# A minibinder against a phage head-tail adapter protein

The target is a phage head-tail adapter protein from Lactobacillales, possibly a single domain of it. Its site combines strands and loops, with a hydrophobic patch beside a polar region rich in charged side chains.

Target sequence: MARSIDTPLNDGLLEYGTIQTVRDEKTSKKTGEAFLKTGELFFNFASINVKFDTFQVSSLSTVDLKVKCYFVQGLQKSHKIKIVNELFEIESLDPTRDRRYIFLFLRKVGKWDDNNHFQAT

Starting binder, 79 residues: HPRLYTPEEIIQHLKVAIEEESGYPAEIVDGKLLMKMDSGRTVVFDPNDLYSAPRPVNARELKTLVAMIRFLAREALNQ

Predicted structure:
């Protein structure tokens, strides 16, 4: 089957947002990390193409995942990405020329375990 | 109320997804999925690379994990 440029993005729904340090109210000591969601994006997983993607990322060895999303205003490199229970940092954003889509090059930074404790990679 | 999938159910869904996508059998060994190809090459998929397996997931999360493993299986076939 020929691949359509407009194939629906339905592999998953990611969250983008920021990380807030969680502290004990009595002691003020750090007890964890919480994800503060700014928004959601439907996405598909995408293959890394070494020949073309080297123009977007200074080192592909730091990239664990590439995803294709619909373009959204306000998404910034400083945002973190959460997929299921795993947290990623944005290494690069690569919008398409027509601004319909944006590719995110992601590095895994950790995950929340089954007790909701964050475990850095 | 909402359906939650246990780690045992999740890995079975991933096994089926790999087999459907690749056409090769996948064996579950120590919580990992081993796809043995006709070439003799074995590809190992560890669900814990993107998801901590002890926690149940909802249907949306399961769909994402299945999509991930289908993608990884396709990538492995193209190598």
């Amino acid at each position: 089957m020929a691949r359509s440029i407009d194939t629906p993005l339905n592999d998953g729904l990611l969250e983008y947002g920021t990380i807030q340090t969680v502290r004990d109210e009595k002691t003020s000591k750090k007890t964890g990390e919480a994800f503060l969601k700014t928004g959601e994006l439907f996405f598909n997983f995408a293959s890394i193409n070494v020949k073309f993607d080297t123009f977007q990322v200074s080192s592909l060895s730091t990239v664990d995942l590439k995803v294709k999303c619909y373009f959204v205003q306000g998404l910034q490199k400083s945002h973190k990405i959460k997929i299921v229970n795993e947290l990623f940092e944005i290494e690069s954003l690569d919008p398409t020329r027509d601004r319909r889509y944006i590719f995110l090059f992601l590095r895994k930074v950790g995950k929340w375990d089954d007790n909701n404790h964050f475990q850095a990679t | 109320h909402p359906r939650l999938y246990t780690p045992e159910e999740i890995i079975q869904h991933l096994k089926v997804a790999i087999e459907e996508e690749s056409g090769y059998p996948a064996e579950i060994v120590d919580g990992k999925l081993l796809m043995k190809m006709d070439s003799g090459r074995t590809v190992v998929f560890d669900p814990n690379d993107l998801y901590s397996a002890p926690r149940p997931v909802n249907a949306r999360e399961l769909k994402t994990l299945v999509a991930m493993i289908r993608f990884l299986a396709r990538e492995a076939l193209n190598q």

At the start, the binder's helix 2 lies across target Phe45 and Val84, while the preceding loop reaches target Lys108 and Asp114. Nothing here is measured: all structures and all effects on binding are a model's predictions. Each step mutates the binder and compares it with the reference, the best design so far.

## Helix 2 and the preceding loop

Step 1 changes glutamate 61 to serine and methionine 68 to glutamine. Both sit in helix 2, where Glu61 rests against target Val84 and Met68 against target Phe45. The variant is far less likely to bind, by the model, and is set aside. It cannot be placed reliably on the target. Losing a charge or putting a polar amide against an aromatic ring could each be responsible.

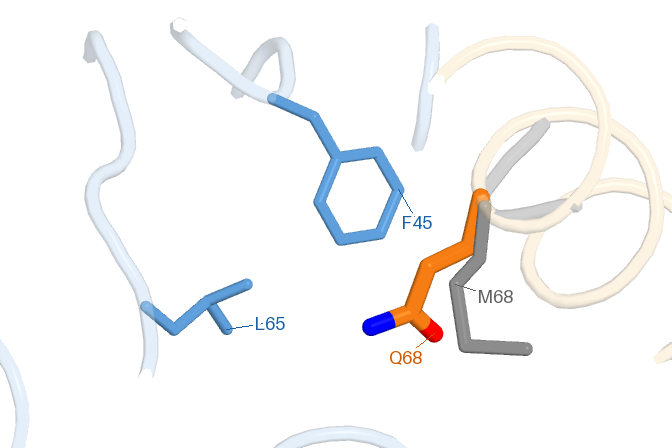
Methionine 68 to glutamine, overlaid on the reference pose near target Phe45 and Leu65, with the old side chain gray, the new one orange and target residues blue. In every panel, a dashed line is a polar contact in that particular model; the text counts only contacts that most of the models share.

Step 2 changes proline 54 to glutamate and phenylalanine 71 to histidine. Pro54, in the loop, grazes target Asp114, and Phe71, in helix 2, lies over target Phe45, Ala46 and Ser47. The predicted effect is positive, and the pair enters the reference. Glu54 leans on Asp114 despite their like charges, while His71 keeps Phe45 and Ala46. New hydrogen bonds join the backbone of binder Tyr51 to target Lys111, and binder Thr64 to the backbone of target Asp11. A freer loop or a more polar ring may help, but this step cannot separate them.

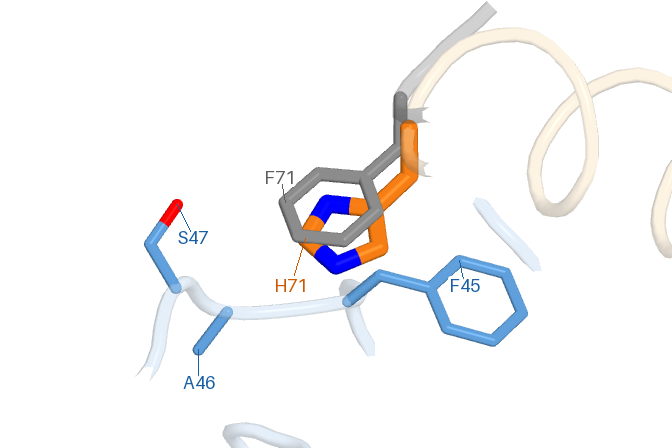
Phenylalanine 71 to histidine, beside target Phe45, Ala46 and Ser47.

Step 3 takes arginine 55 to glycine, removing a loop side chain that contacts target Asn85 and Asp114. This is expected to hurt, so Arg55 stays. Gly55 only brushes Asp114, and binder Tyr51 loses its bond to target Lys111, though binder Ser52 gains one to Asn85. With no side chain here, the loop probably has less support.

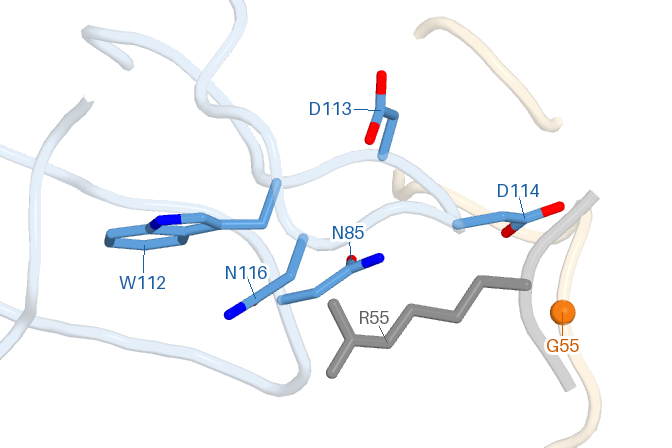
Arginine 55 to glycine, near target Asn85, Trp112, Asp113, Asp114 and Asn116.

## Opposite target Val84 and Asn85

Step 4 mutates glutamate 61 to methionine, at the helix contact with target Val84. The change is computed to be strongly unfavorable and is dropped. Met61 still meets Val84, and binder Arg55 gains contact with target Trp112, so the contacts do not explain the result. Although methionine would seem to suit a valine neighbor, the lost carboxylate may matter more.

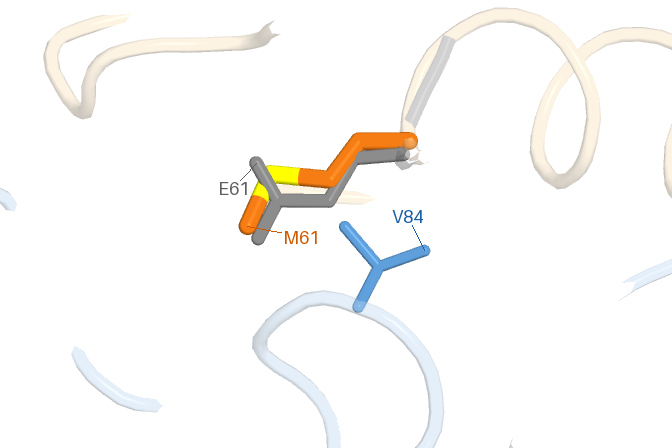
Glutamate 61 to methionine, opposite target Val84.

Step 5 changes glutamate 61 to glutamine, again opposite target Val84. The predicted effect is large and negative, and Glu61 remains. No dependable binding arrangement emerges. Glutamine has nearly the shape of glutamate without its charge, which suggests that the charge is important.

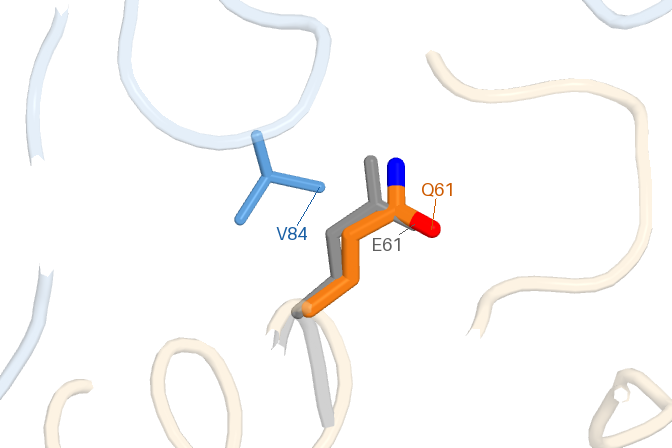
Glutamate 61 to glutamine, overlaid on the reference pose beside target Val84.

Step 6 pairs serine 52 to tyrosine with leucine 65 to tyrosine. In the loop, the backbone of Ser52 hydrogen-bonds to target Asn85, and in helix 2, Leu65 touches target Val84. By the model, this variant is less likely to bind, and neither mutation is kept. Tyr65 holds Val84 and bonds to Asn85, but Tyr52 loses its own bond and merely skims Asn85 and target Lys111. The rings may be too bulky, though either could be the cause.

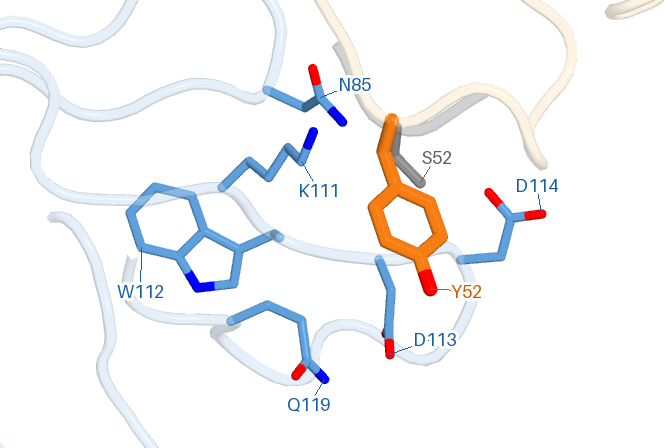
Serine 52 to tyrosine, near target Asn85, Lys111, Trp112, Asp113, Asp114 and Gln119.

Step 7 changes arginine 55 to phenylalanine, where the arginine spans target Asn85 and Asp114. The mutation is computed to be unfavorable and is left behind. Phe55 keeps Asn85 but loses Asp114. A rigid aromatic ring probably fits this polar, acidic pocket poorly.

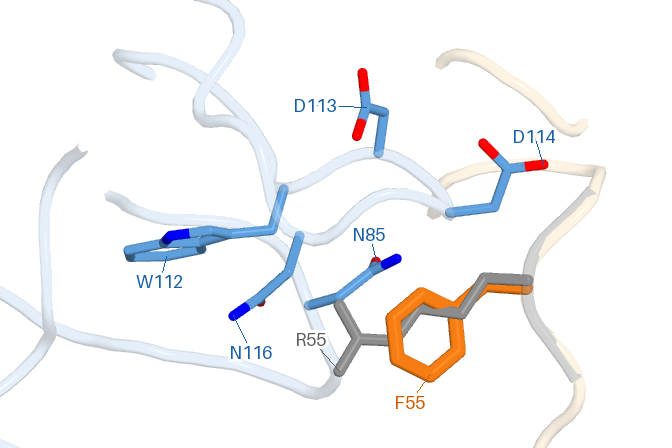
Arginine 55 to phenylalanine, facing target Asn85, Asp114 and their neighbors.

Step 8 mutates arginine 55 to glutamate, reversing the charge that lies against target Asn85 and Asp114. It is expected to hurt, and the reference stands. Glu55 contacts Asp114 but no longer Asn85. Repulsion is a plausible reason, since the new carboxylate joins binder Glu54 close to the target's aspartate.

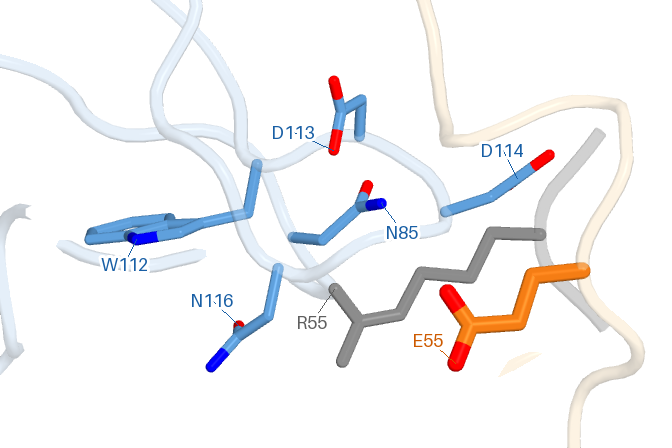
Arginine 55 to glutamate, near target Asn85, Trp112, Asp113, Asp114 and Asn116.

## The loop beside target Lys108 and Asp114

Step 9 changes aspartate 49 to arginine, at a loop position whose backbone hydrogen-bonds to target Lys108. The variant is more likely to bind, by the model, and becomes the reference. That bond persists. The backbone of binder Ser52 switches from target Asn85 to Glu86, and binder Tyr51 lets go of target Lys111. The arginine side chain shows no new contact that explains the gain, so it may act through loop shape or overall charge.

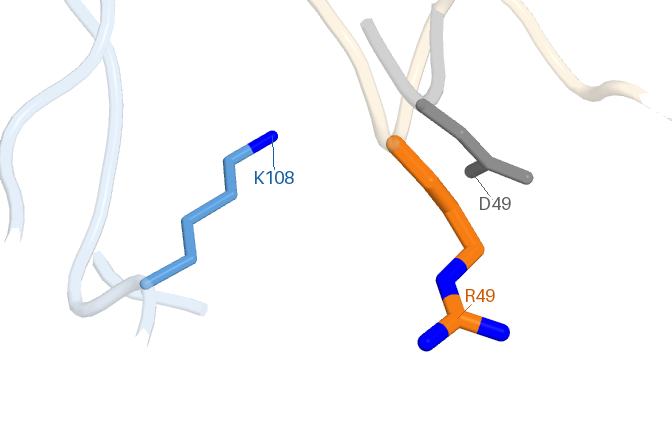
Aspartate 49 to arginine, beside target Lys108.

Step 10 combines glutamate 54 to arginine with arginine 55 to tryptophan. Glu54 touches target Asp114, while Arg55 now contacts target Asn85, Asp113 and Asp114 and hydrogen-bonds to Asn116. The pair is expected to hurt badly and is discarded. Arg54 hardly reaches Asp114, despite its opposite charge. Trp55 keeps Asn85 and Asp114, bonding to the latter through its backbone, but gives up Asp113 and Asn116. Binder Ser52 also loses target Glu86, and binder Thr64 loses target Gly12. Either mutation may be unsettling the loop.

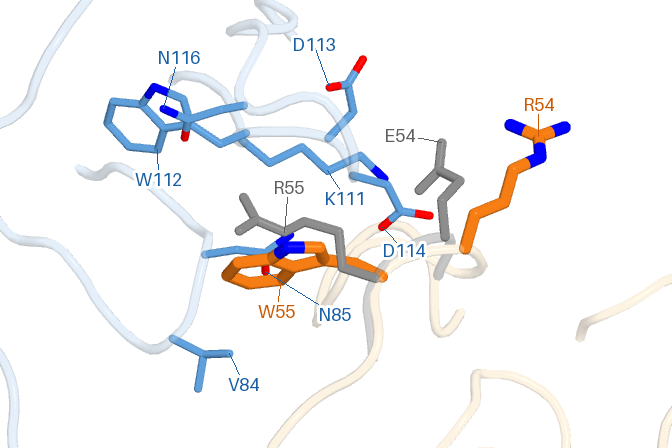
Glutamate 54 to arginine and arginine 55 to tryptophan, near target Val84, Asn85, Lys111 through Asp114, and Asn116.

## Helix 2 across target Phe45 and Val84

Step 11 takes methionine 68 to alanine, at the contact with target Phe45. The predicted effect is negative, so Met68 is retained. Ala68 still touches the ring, but binder Arg49, Arg55 and Leu65 lose their links to target Lys108, Asn116 and Val84, respectively. A long nonpolar side chain probably seats the helix better than a methyl group does.

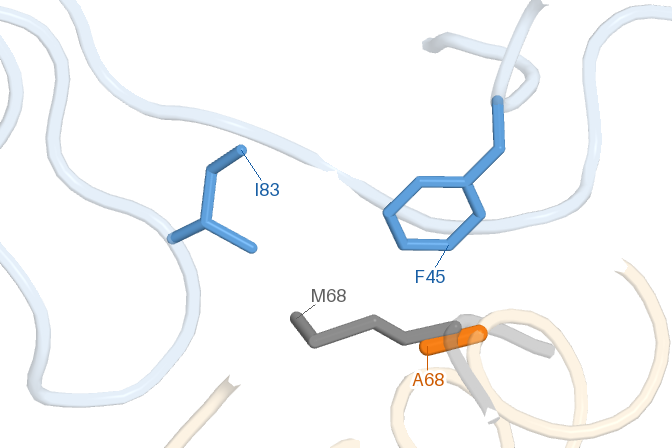
Methionine 68 to alanine, beside target Phe45 and Ile83.

Step 12 changes glutamate 54 to serine and histidine 71 to phenylalanine. Glu54 lies against target Asp114, and His71 covers target Phe45, Ala46 and Ser47, now with a hydrogen bond to the Ala46 backbone. Predicted binding is about the same, and the reference is unchanged. Ser54 scarcely meets Asp114, while Phe71 trades the bond for contact with target Ile48. Binder Arg55 loses target Asn116, and binder Leu65 loses target Val84. Both mutations may be tolerated, or their effects may cancel.

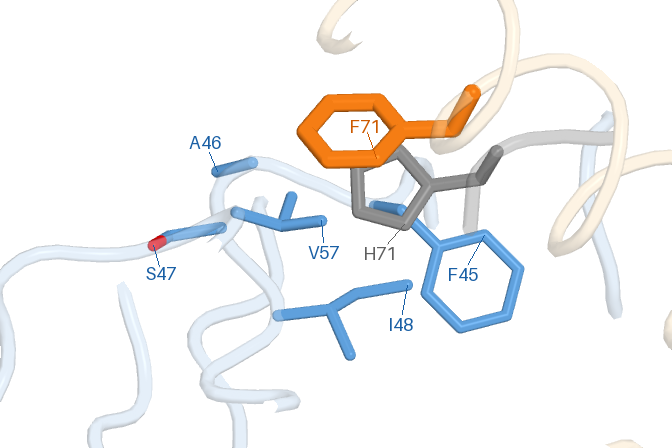
Histidine 71 to phenylalanine, near target Phe45, Ala46, Ser47, Ile48 and Val57.

Step 13 mutates glutamate 61 to threonine, where the helix meets target Val84. The model makes this variant much less likely to bind, and it is dropped. Thr61 preserves the contact, while binder Ser52 gains a bond to target Asn85 and binder Arg55 loses its bond to target Asn116. The missing charge is again a likely cause, perhaps compounded by threonine's low helix propensity.

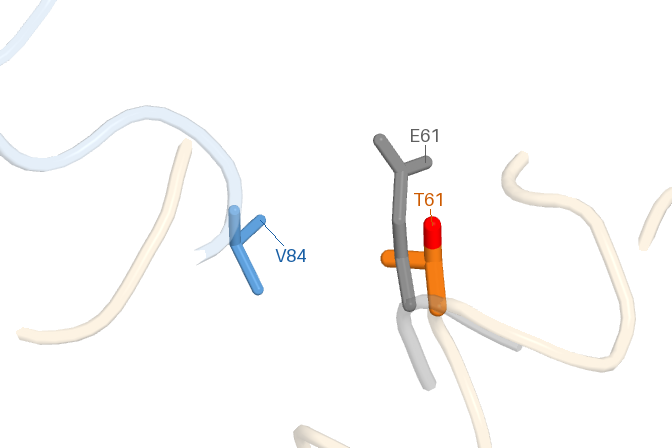
Glutamate 61 to threonine, opposite target Val84.

Step 14 changes glutamate 61 to aspartate, at the same contact with target Val84. This is computed to be favorable, and Asp61 joins the reference. It still touches Val84, and the backbone of binder Tyr51 regains its bond to target Lys111. Aspartate alone among the replacements here keeps the carboxylate, and its shorter reach may fit better. The contacts do not reveal why the charge would matter.

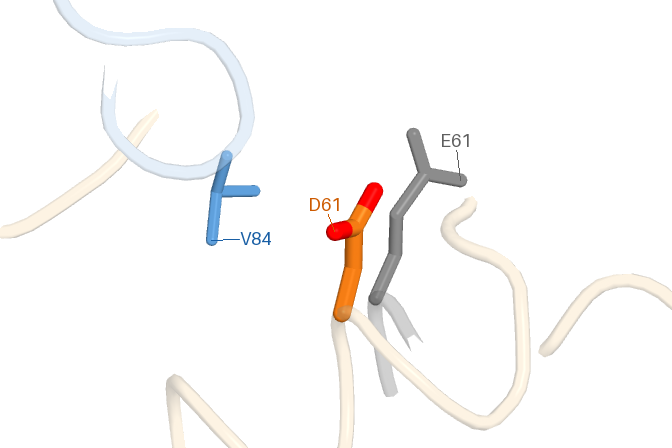
Glutamate 61 to aspartate, opposite target Val84.

## The loop along target Lys111 to Asn116

Step 15 joins asparagine 48 to tryptophan with serine 52 to valine. The backbone of Asn48 hydrogen-bonds to target Lys111, and Ser52 bonds to target Glu86 through its backbone and to the Trp112 backbone through its hydroxyl. The predicted effect is strongly negative, so both originals stay. The model finds no convincing placement for the binder. Valine cannot supply the hydroxyl and tryptophan may crowd the loop, but their shares are unknown.

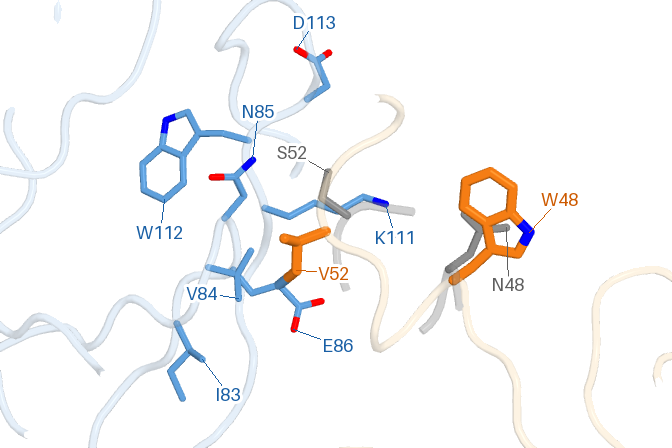
Asparagine 48 to tryptophan and serine 52 to valine, near target Ile83 through Glu86 and Lys111 through Asp113.

Step 16 returns glutamate 54 to proline, removing the carboxylate that sits against target Asp114. The mutation is expected to hurt severely and is not kept. Pro54 makes only glancing contact, and the binder shifts on the target. Binder Tyr51, Ser52 and Arg55 lose their links to target Lys111, Trp112 and Asp113, respectively. Since serine was tolerated in step 12, albeit in a pair, proline's constrained backbone is a likelier cause than the lost charge. Removing proline may therefore have contributed to the gain in step 2.

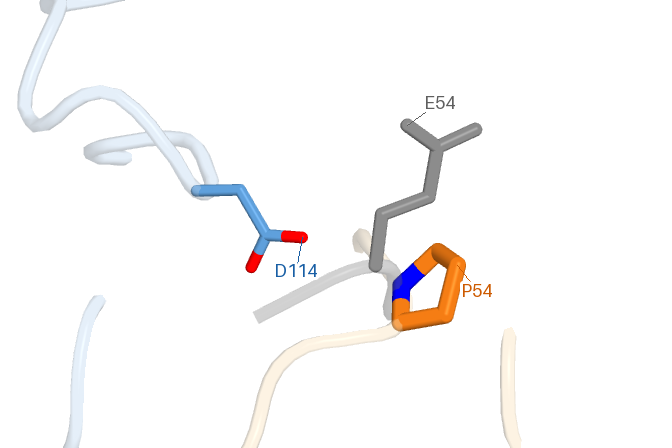
Glutamate 54 to proline, beside target Asp114.

Step 17 changes glutamate 54 to aspartate, shortening the side chain against target Asp114. The computed effect is roughly neutral, and Glu54 stays. Asp54 keeps the same like-charge contact. Binder Ser52 adds a side-chain bond to target Glu86, while binder Arg55 loses some contact with target Asp113. Exact length seems to matter little here.

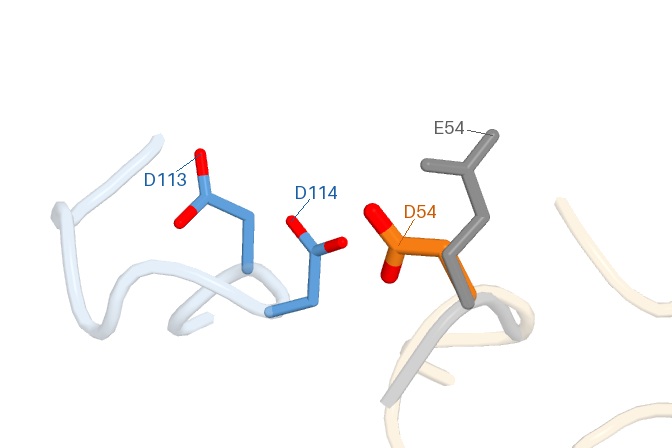
Glutamate 54 to aspartate, beside target Asp113 and Asp114.

Step 18 mutates arginine 55 to valine. The arginine contacts target Asn85, Asp113 and Asp114, and hydrogen-bonds to Asn116 and the Asp113 backbone. By the model, the variant is about as likely to bind, so the reference holds. Val55 keeps Asp113 and Asp114 without those bonds, and the binder repositions. Binder Ser52 adds a side-chain bond to target Glu86, and binder Thr64 reaches target Phe43. These gains may offset the losses, suggesting that a positive charge is not essential.

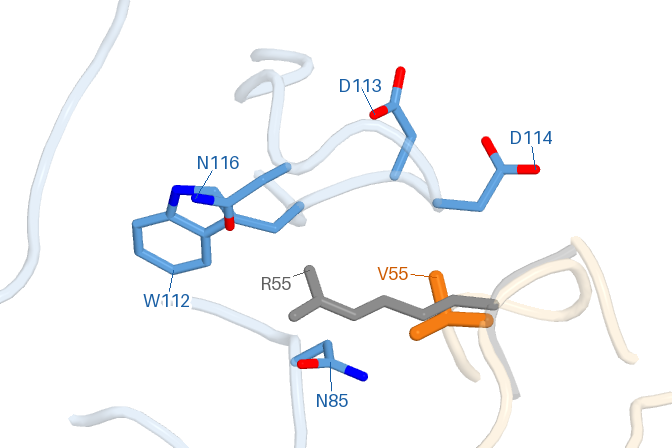
Arginine 55 to valine, near target Asn85, Trp112, Asp113, Asp114 and Asn116.

## The whole interface

The best design is that of step 14, carrying Arg49, Glu54, Asp61 and His71. The model places it confidently and finds it far more likely to bind than the start.

Final binder: HPRLYTPEEIIQHLKVAIEEESGYPAEIVDGKLLMKMDSGRTVVFDPNRLYSAERPVNARDLKTLVAMIRHLAREALNQ

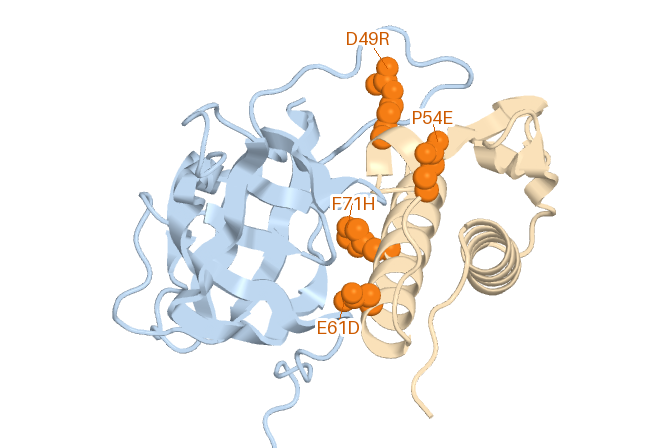
The final complex, with the target pale blue, the binder pale orange and the side chains that differ from the start as orange spheres.

## What this target wants

On helix 2, the predictions favor a carboxylate at binder position 61, opposite target Val84, with aspartate ahead of glutamate. Every uncharged replacement tried there, serine as part of a pair, carries a large predicted penalty. Over target Phe45 they favor methionine at 68 rather than alanine, while either histidine or phenylalanine appears workable at 71. Binder Thr64, Leu65, Ala67 and Glu75 complete this face. Binder Arg41, Thr42 and Gln79 add hydrogen bonds along target Val50 to Thr54, though these positions are untested.

In the loop, the predictions favor preserving the hydrogen bonds from binder positions 48, 49, 51 and 52 to target Glu86, Lys108, Lys111 and Trp112. They prefer arginine to aspartate at 49, and paired mutations argue tentatively for keeping Asn48 and a small hydroxyl side chain at 52. Position 54 takes glutamate, aspartate and perhaps serine, but proline is to be avoided. At 55, arginine suits the pocket around target Asp114 and valine does about as well, whereas glycine, glutamate, phenylalanine and possibly tryptophan are predicted to weaken binding.